A tryptophan lines the floor of the pocket in FK506-binding protein 2 from Saccharomycetales, surrounded by aromatic and aliphatic side chains. Arginines and glycine-rich loops stand at the rim. This site was the target of a helical minibinder of 83 residues.

Target sequence: MLSQIWILFTFMVCVIASKSKSDGLKFEITKKIPISKCKLKALPGDMVSVHYTGSLAENGKVFDSSLRRNEPIQFKLGAGQVIAGWEQGITGMCLGEKRTLHIPPELAYGSRGAGGVIPPNAVLDFDVELVDIARN

Starting binder sequence: SLEEEAREIVSELHRIYSEKNYKGYLMVHLYRSVLREAESKEEVVEAARGFYEFMKDFVPPEDEEAKRLLERVREVYEALAAQ

This is the structural model for those sequences.
């Protein structure tokens, strides 16, 4: 009788601990480039240009969009210039591809957030479009 | 004006972070946008303070120009808040 209670308690603790672990990056391809038209894929070391719209997953509030300015962000993929969720989510995109990235806080700005812009522990949604790759 | 100075400093840091491929560039890019859109002194102060507090962890210790510019952001938003 005591062993059954102890087994059930231990089992419940393990289940709770497992459920508290956060998931990694999730994404959907929202504009697919057919294999025959995929001339380049983004790789670490590339200078990429990306259009984006970023929102808070909890309420859908948009905090920034490059489309309003018609000015993509340009950065070196793999250099740590951007959050880990972007590096994971943009690597392997075909030129012209669009994705929606669902980024947990540990692949974004974590428990600290970024004051006035990103709250603590925020899950971020980014619609991204790869508009240029410059490789040397 | 101090508001314009805050915008100019963050724009200069944006250029440096882009050209040198520094970590934290995406957030520098975002704060530049927030500062450009700020319409009041209070919005400029809040954005510049948030920028300073975020960037303290991303300034390379060997880049004296970036360190000086970041410290100047603090001086500017403190002066704005005191007006």
């Amino acid at each position: 009788m005591l062993s059954q209670i102890w087994i059930l308690f231990t089992f419940m603790v393990c289940v709770i601990a497992s459920k508290s672990k956060s998931d990694g990056l999730k994404f959907e391809i929202t504009k697919k480039i057919p294999i025959s038209k995929c001339k380049l894929k983004a790789l670490p070391g590339d200078m990429v240009s990306v259009h984006y719209t970023g929102s808070l997953a909890e309420n859908g509030k948009v905090f920034d969009s490059s489309l309003r300015r018609n000015e993509p962000i340009q950065f070196k993929l793999g250099a740590g210039q951007v959050i880990a969720g972007w590096e994971q989510g943009i690597t392997g995109m075909c030129l012209g591809e669009k994705r929606t990235l669902h980024i947990p806080p540990e692949l974004a700005y974590g428990s600290r957030g970024a004051g006035g812009v990103i709250p603590p522990n925020a899950v971020l949604d980014f619609d991204v479009e790869l508009v240029d790759i410059a490789r040397n | 004006s101090l508001e314009e100075e805050a915008r100019e400093i963050v724009s200069e840091l944006h250029r440096i972070y882009s050209e040198k491929n520094y970590k934290g560039y995406l957030m520098v890019h975002l704060y530049r946008s927030v500062l450009r859109e700020a319409e009041s002194k209070e919005e400029v102060v809040e954005a510049a303070r948030g920028f300073y507090e975020f960037m303290k962890d991303f300034v390379p210790p060997e880049d004296e120009e970036a360190k000086r510019l970041l410290e100047r952001v603090r001086e500017v938003y403190e002066a704005l808040a005191a007006q």

Every structure and binding effect described here was computed rather than measured. Each trial mutated the incumbent, meaning the best design so far, and only a variant that ranked higher replaced it. Numbered positions always refer to the binder, whose second helix supplied most of the starting interface.

The first trial changed Y to A at position 25 and L to V at position 26, at the start of that helix. Y25 had rested against target I73, F75 and Q81, and L26 against target V82 and W86. The predicted effect on binding was highly unfavorable. The variant could not be placed reliably on the target, so no new contacts could be read, and neither mutation could be blamed alone.

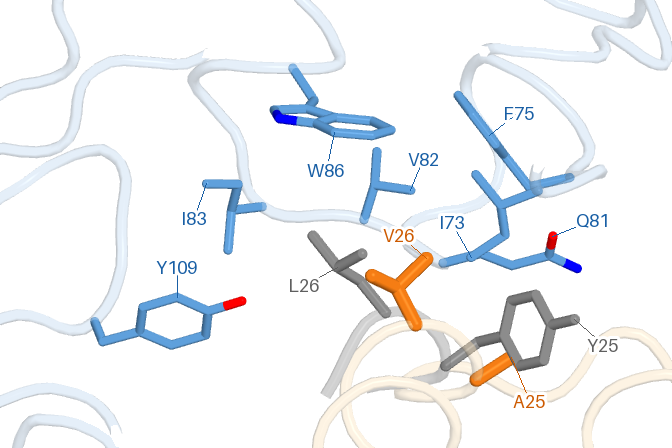
Y to A at position 25 and L to V at position 26 near target I73, F75, V82 and W86, with old side chains gray, new ones orange and target residues blue. Dashes in these pictures mark polar contacts in a single prediction; the discussion ignores those that don't recur across predictions.

The second trial changed only Y to T at position 25, removing the ring from target I73 and F75. All told, the variant was predicted to bind far more weakly. Threonine kept the backbone hydrogen bond with target Q81 and added a further bond to it, but reached neither I73 nor F75. Polar contact apparently could not substitute for covering that nonpolar patch.

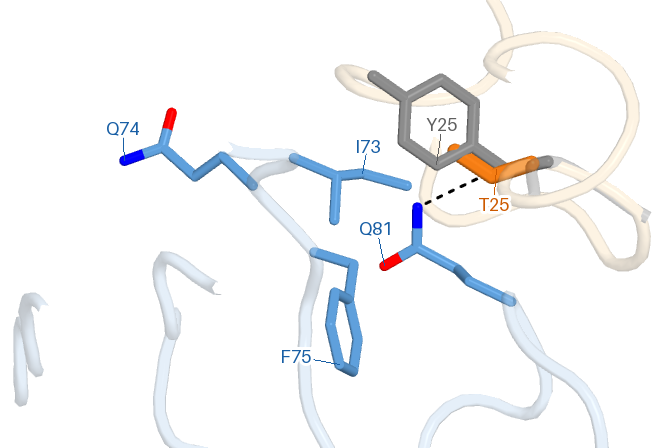
Y to T at position 25, with target I73, F75 and Q81.

The third trial replaced the same ring with a flexible, nonpolar chain, Y to M at position 25. The binder was now expected to bind less readily. Methionine also held target Q81 while missing I73 and F75, and binder H29 lost its hydrogen bond to target Y52. The milder penalty suggested that hydrophobic length made up for part of the missing ring.

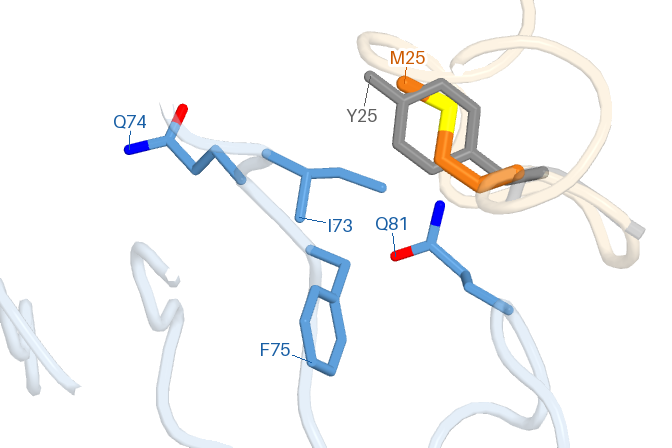
Y to M at position 25, with target I73, F75 and Q81.

The fourth trial changed Y to F at positions 17 and 31. Y17, in the first helix, had bonded to target Q81 through its own backbone; Y31, in the second, had touched target A114 and V117 and bonded to the backbone of G115. Modelled binding underperformed the incumbent. F17 kept its bond, F31 retained only V117, and binder H29 lost hydrogen bonds to target Y52 and R69. Either missing hydroxyl might have been responsible.

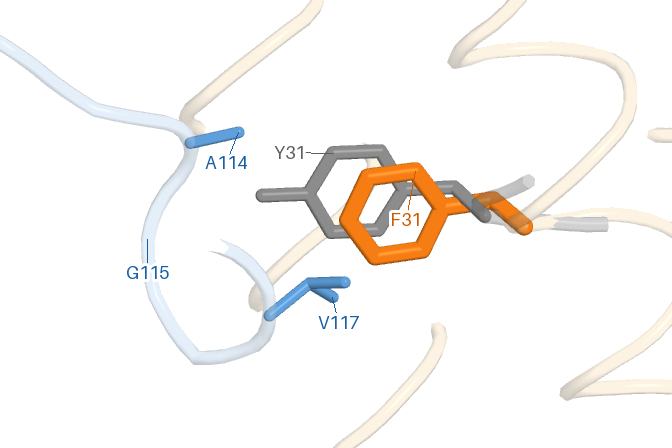
Y to F at position 31, with target A114, G115 and V117.

The fifth trial changed A to L at position 47, in the third helix, where alanine had made no lasting contact with the target. In the model, this rendered the binder stickier. Leucine reached target G116, and binder L30 gained contact with target Y52, although binder H29 lost its bond to target R69. Glycine leaves a loop's backbone exposed, and the longer side chain probably helped by covering it. This variant became the incumbent.

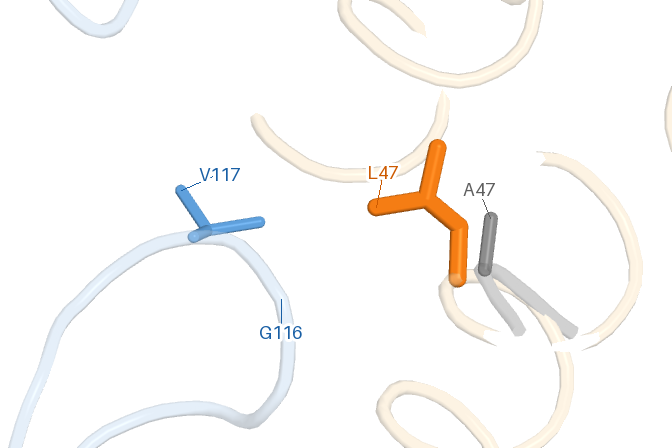
A to L at position 47, with target G116 and V117.

The sixth trial reversed a neighboring charge, E to K at position 46, where glutamate had only grazed target G116. Judged against the incumbent, the predicted hold was neither firmer nor looser. Lysine lay more fully against G116, but neither residue formed a salt bridge with the target, which may explain the indifference to charge. The glutamate stayed.

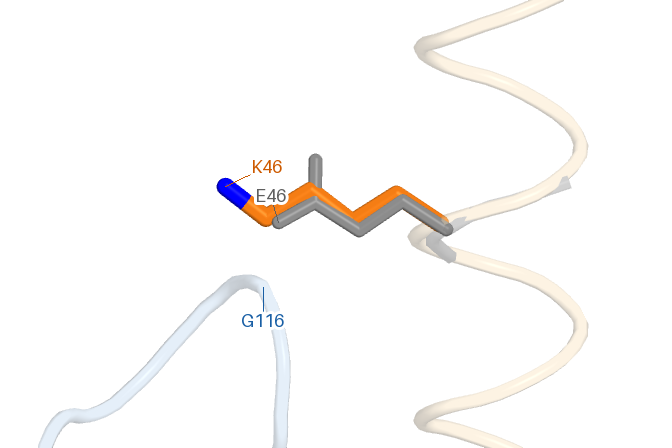
E to K at position 46, with target G116.

The seventh trial combined G to Q at position 24 with Y to R at position 31. The loop glycine had brushed target G80 and Q81, while the tyrosine had engaged target A114, G115 and V117. The computed effect was unfavorable. Q24 made only glancing contacts; R31 bonded to the backbone of A114 and G115 but no longer lay against A114. The cost could have come from losing either the ring or glycine's backbone freedom.

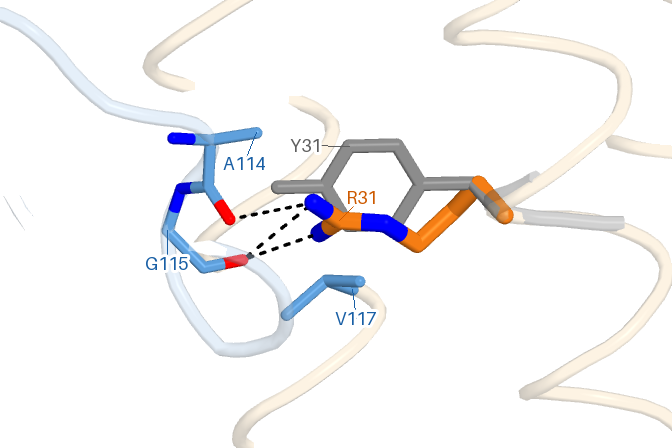
Y to R at position 31, with target A114, G115 and V117.

The eighth trial changed L to Q at position 26, where leucine had nestled among target V82, I83 and W86. Overall, the variant was predicted to bind more strongly. Glutamine preserved contact with V82 and W86 and formed a hydrogen bond to the backbone of I83. Even a greasy pocket has polar backbone groups, and satisfying one probably repaid the cost of burying an amide. Binder L30 and V34 also gained contact with target V117, and the mutation was carried forward.

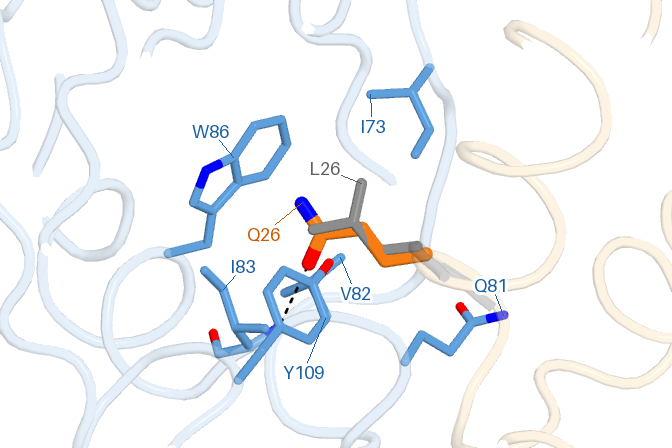
L to Q at position 26, with target V82, I83 and W86.

The ninth trial changed H to M at position 29, along the second helix. Histidine had touched target Y52 and I73 and hydrogen-bonded to Y52. The binder was now predicted to bind less readily. Methionine kept only I73, suggesting that this position benefited from a polar partner for the target tyrosine's hydroxyl.

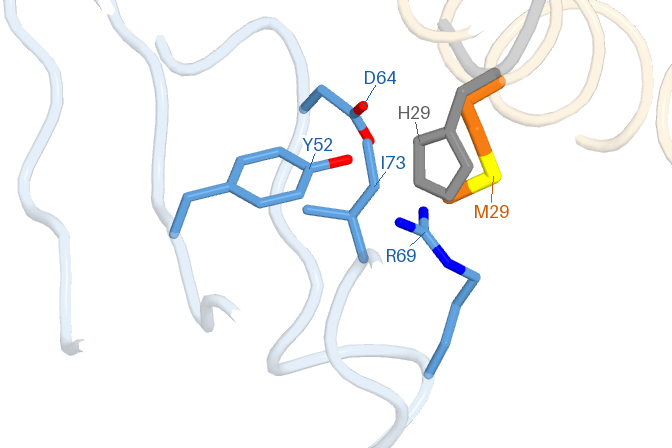
H to M at position 29, with target Y52 and I73.

The tenth trial changed Y to R at position 17, whose link to target Q81 ran through the binder's backbone. Computed binding fell far short of the incumbent's. Arginine scarcely reached Q81, and binder N21, K23 and F54 lost contact with target K76, G80 and Y109, respectively. Such scattered losses suggested that the tyrosine had helped hold the binder in shape.

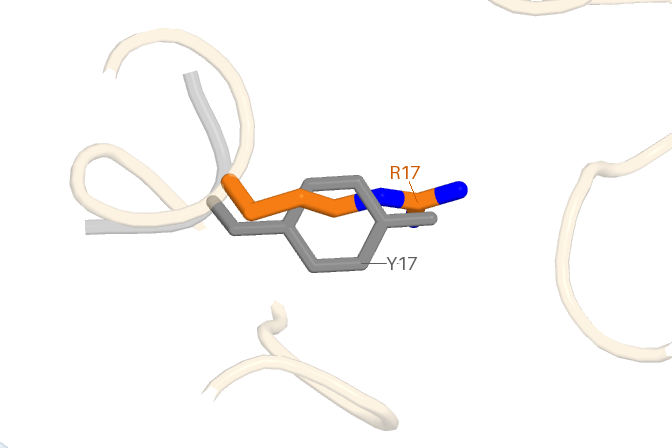
Y to R at position 17, with no target residue near enough to be drawn.

The eleventh trial changed L to Y at position 30, midway along the second helix, where leucine had met target F63, D64 and V117. This made the modelled binder less sticky. Tyrosine added target Y52 and F126, but both it and binder V34 lost V117. The larger ring may have shifted the helix or buried its hydroxyl at a cost; reaching more of a pocket need not mean fitting it better.

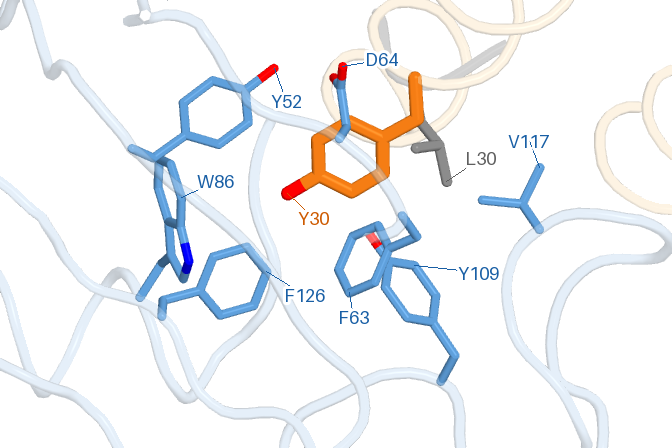
L to Y at position 30, with target Y52, F63, D64, V117 and F126.

The twelfth trial paired M to Y at position 27 with E to A at position 46. Methionine had lain against target Y109 and A114, and the glutamate by now rested on target G116. Relative to the incumbent, the expected hold was about the same. Y27 kept only Y109, A46 skimmed target G115, and binder E37 gained a salt bridge with target R69. Small losses and gains may have cancelled, and neither mutation was kept.

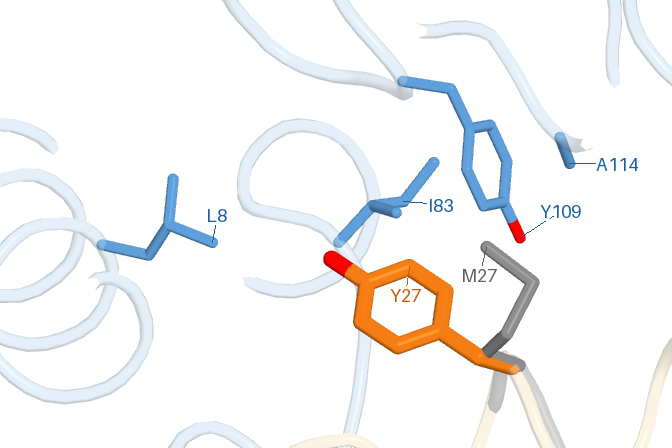
M to Y at position 27, with target I83, Y109 and A114.

The thirteenth trial joined L to Y at position 30 with R to F at position 36. The leucine had contacted target F63, D64 and V117; the arginine had paired with target E71 while lying near the like charge of target R69. The prediction was unfavorable. Y30 again reached further aromatic residues at the expense of V117, and F36 gave up the salt bridge along with the repulsion. The tyrosine alone could plausibly account for the result.

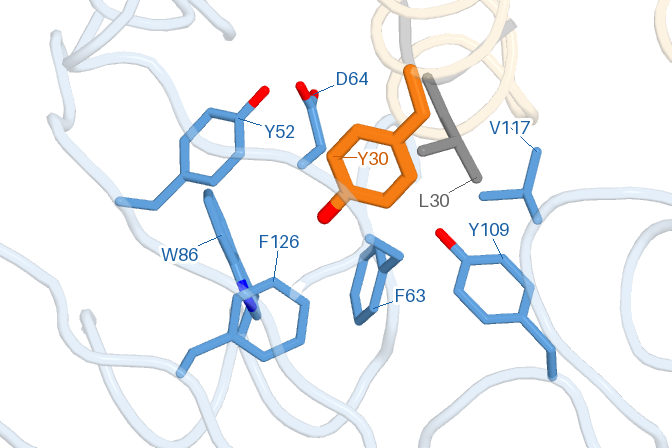
L to Y at position 30, with target Y52, F63, Y109, V117 and F126.

The fourteenth trial changed M to T at position 27 and S to N at position 33, both in the second helix. Methionine had covered target Y109 and A114, and serine had hydrogen-bonded to target D64 and R69. Taken together, the mutations were predicted to strengthen binding. T27 both touched and hydrogen-bonded to Y109, N33 kept the bond to D64 while leaning on R69, and binder Y31 gained a bond to the backbone of target A114. Better polar pairing was a likely cause, though neither mutation was tested alone. Both entered the incumbent.

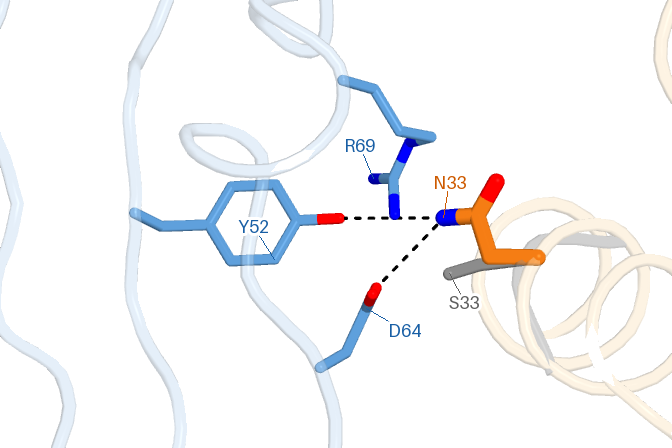
S to N at position 33, with target Y52, D64 and R69.

The fifteenth trial altered the loop before the second helix, with N to T at position 21 and G to S at position 24. Asparagine had touched target K76 and Q81, and glycine now shared a backbone hydrogen bond with target G80. The binder was expected to bind much as before. The new residues reproduced those contacts, which evidently did not require the original side chains, and the incumbent stood.

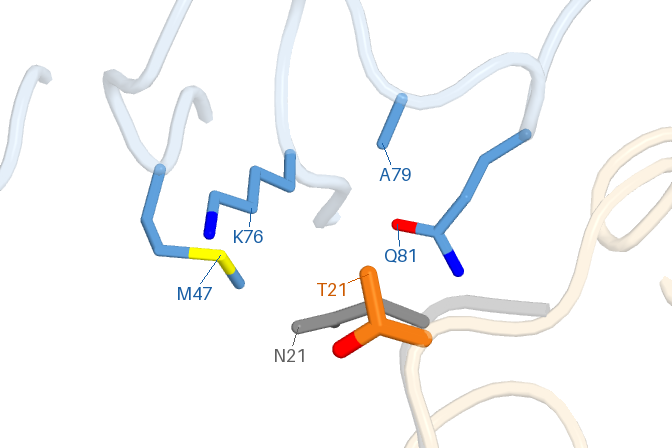
N to T at position 21, with target K76, A79 and Q81.

The sixteenth trial changed S to R at position 18, in the first helix, where serine had made only faint contact with target Q81. Predicted binding paralleled that of the incumbent, which was retained. Arginine likewise just brushed Q81, so its length and charge seemed to find no partner.

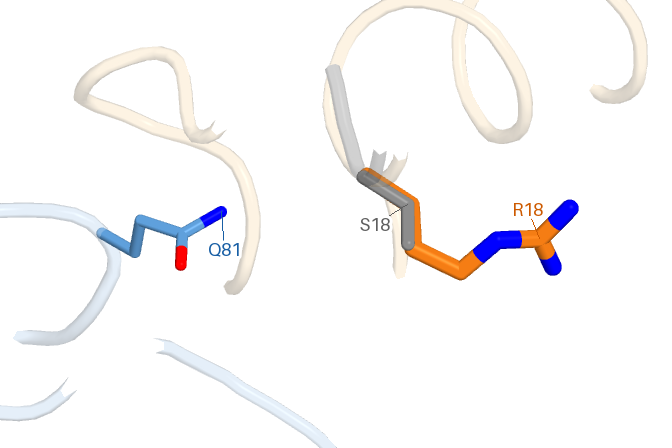
S to R at position 18, with target Q81.

The seventeenth trial made Y to F at position 31 on its own. The tyrosine had rested on target A114 and V117 and bonded to the backbone of A114 and G115. The mutation left the modelled binder no more or less sticky, and it was not adopted. Phenylalanine lost the hydrogen bonds but kept the nonpolar contacts, while binder L30 reached target I118. The hydroxyl thus appeared dispensable. This cast suspicion on position 17 in the fourth trial, although the incumbent had changed since then.

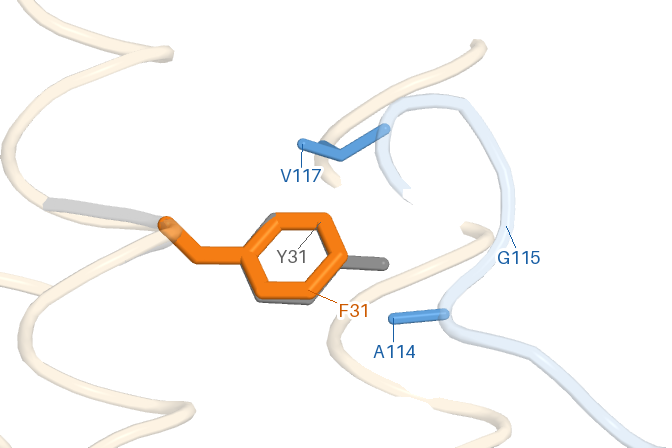
Y to F at position 31, with target A114, G115 and V117.

The eighteenth trial changed L to F at position 47, where leucine had covered target G116. Against the incumbent, the computed hold was neither tighter nor looser. Phenylalanine also reached target V117, but leucine had perhaps already captured the benefit available there, and it remained.

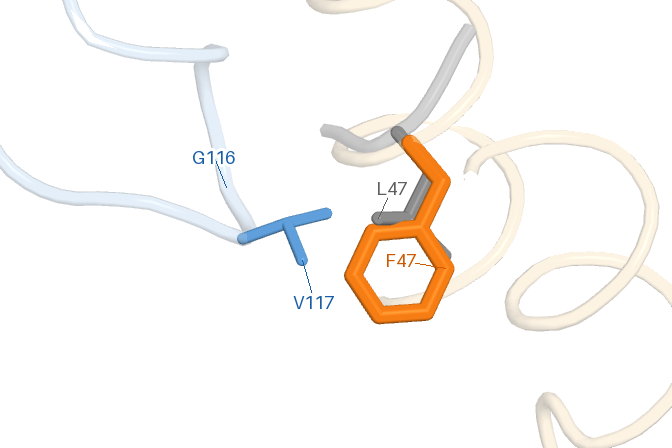
L to F at position 47, with target G116 and V117.

The nineteenth trial changed E to Y at position 53, in the third helix, where glutamate had only skirted target R112. Essentially no effect on binding was predicted. Tyrosine engaged R112 no more closely, as might be expected at the fringe of an interface, and was not kept.

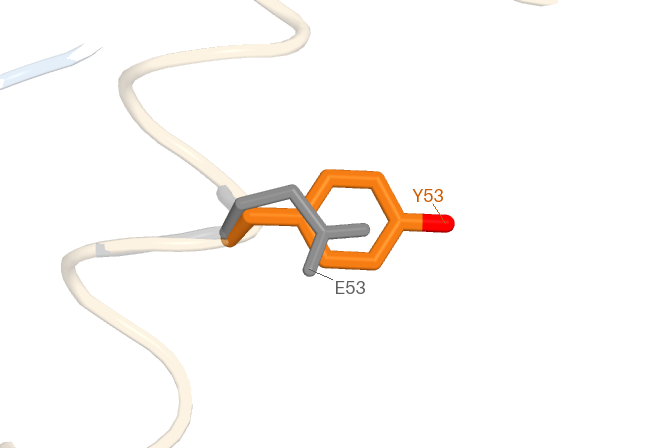
E to Y at position 53, with no target residue near enough to be drawn.

The best design was therefore the incumbent from the fourteenth trial, which ranked far above the start in predicted binding. It carried L to Q at position 26, M to T at position 27, S to N at position 33 and A to L at position 47.

Final binder sequence: SLEEEAREIVSELHRIYSEKNYKGYQTVHLYRNVLREAESKEEVVELARGFYEFMKDFVPPEDEEAKRLLERVREVYEALAAQ

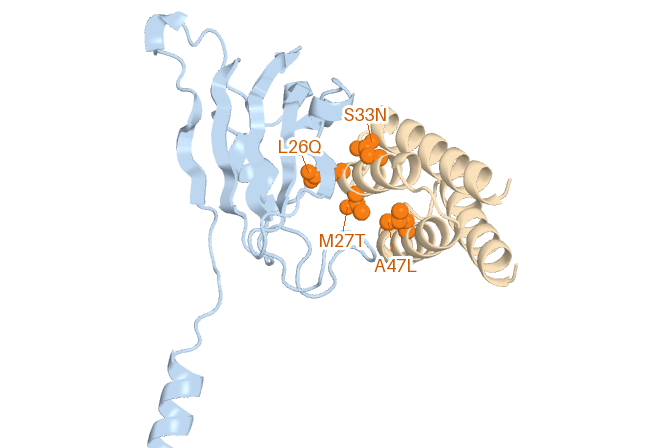
The whole final complex, with the target pale blue, the binder pale orange and side chains that differ from the start as orange spheres.

The predictions favored a helix that combined nonpolar coverage of this pocket with well-placed hydrogen bonds. They preferred tyrosine at position 25 over target I73 and F75, glutamine at 26 reaching the backbone of target I83 beside W86, histidine at 29 paired with target Y52, and leucine at 30 between target F63 and V117. Threonine at 27 and asparagine at 33 were favored as a pair, bonding to target Y109 and D64. Along the target's loop from A114 to V117, either tyrosine or phenylalanine served at position 31, and either leucine or phenylalanine at 47. Tyrosine at 17 seemed to support the arrangement, whereas positions 18, 21, 46 and 53 tolerated the mutations tried. The predictions argued against removing the ring at 25, replacing the polar side chain at 29 with methionine, enlarging 30 to tyrosine, or putting arginine at 17.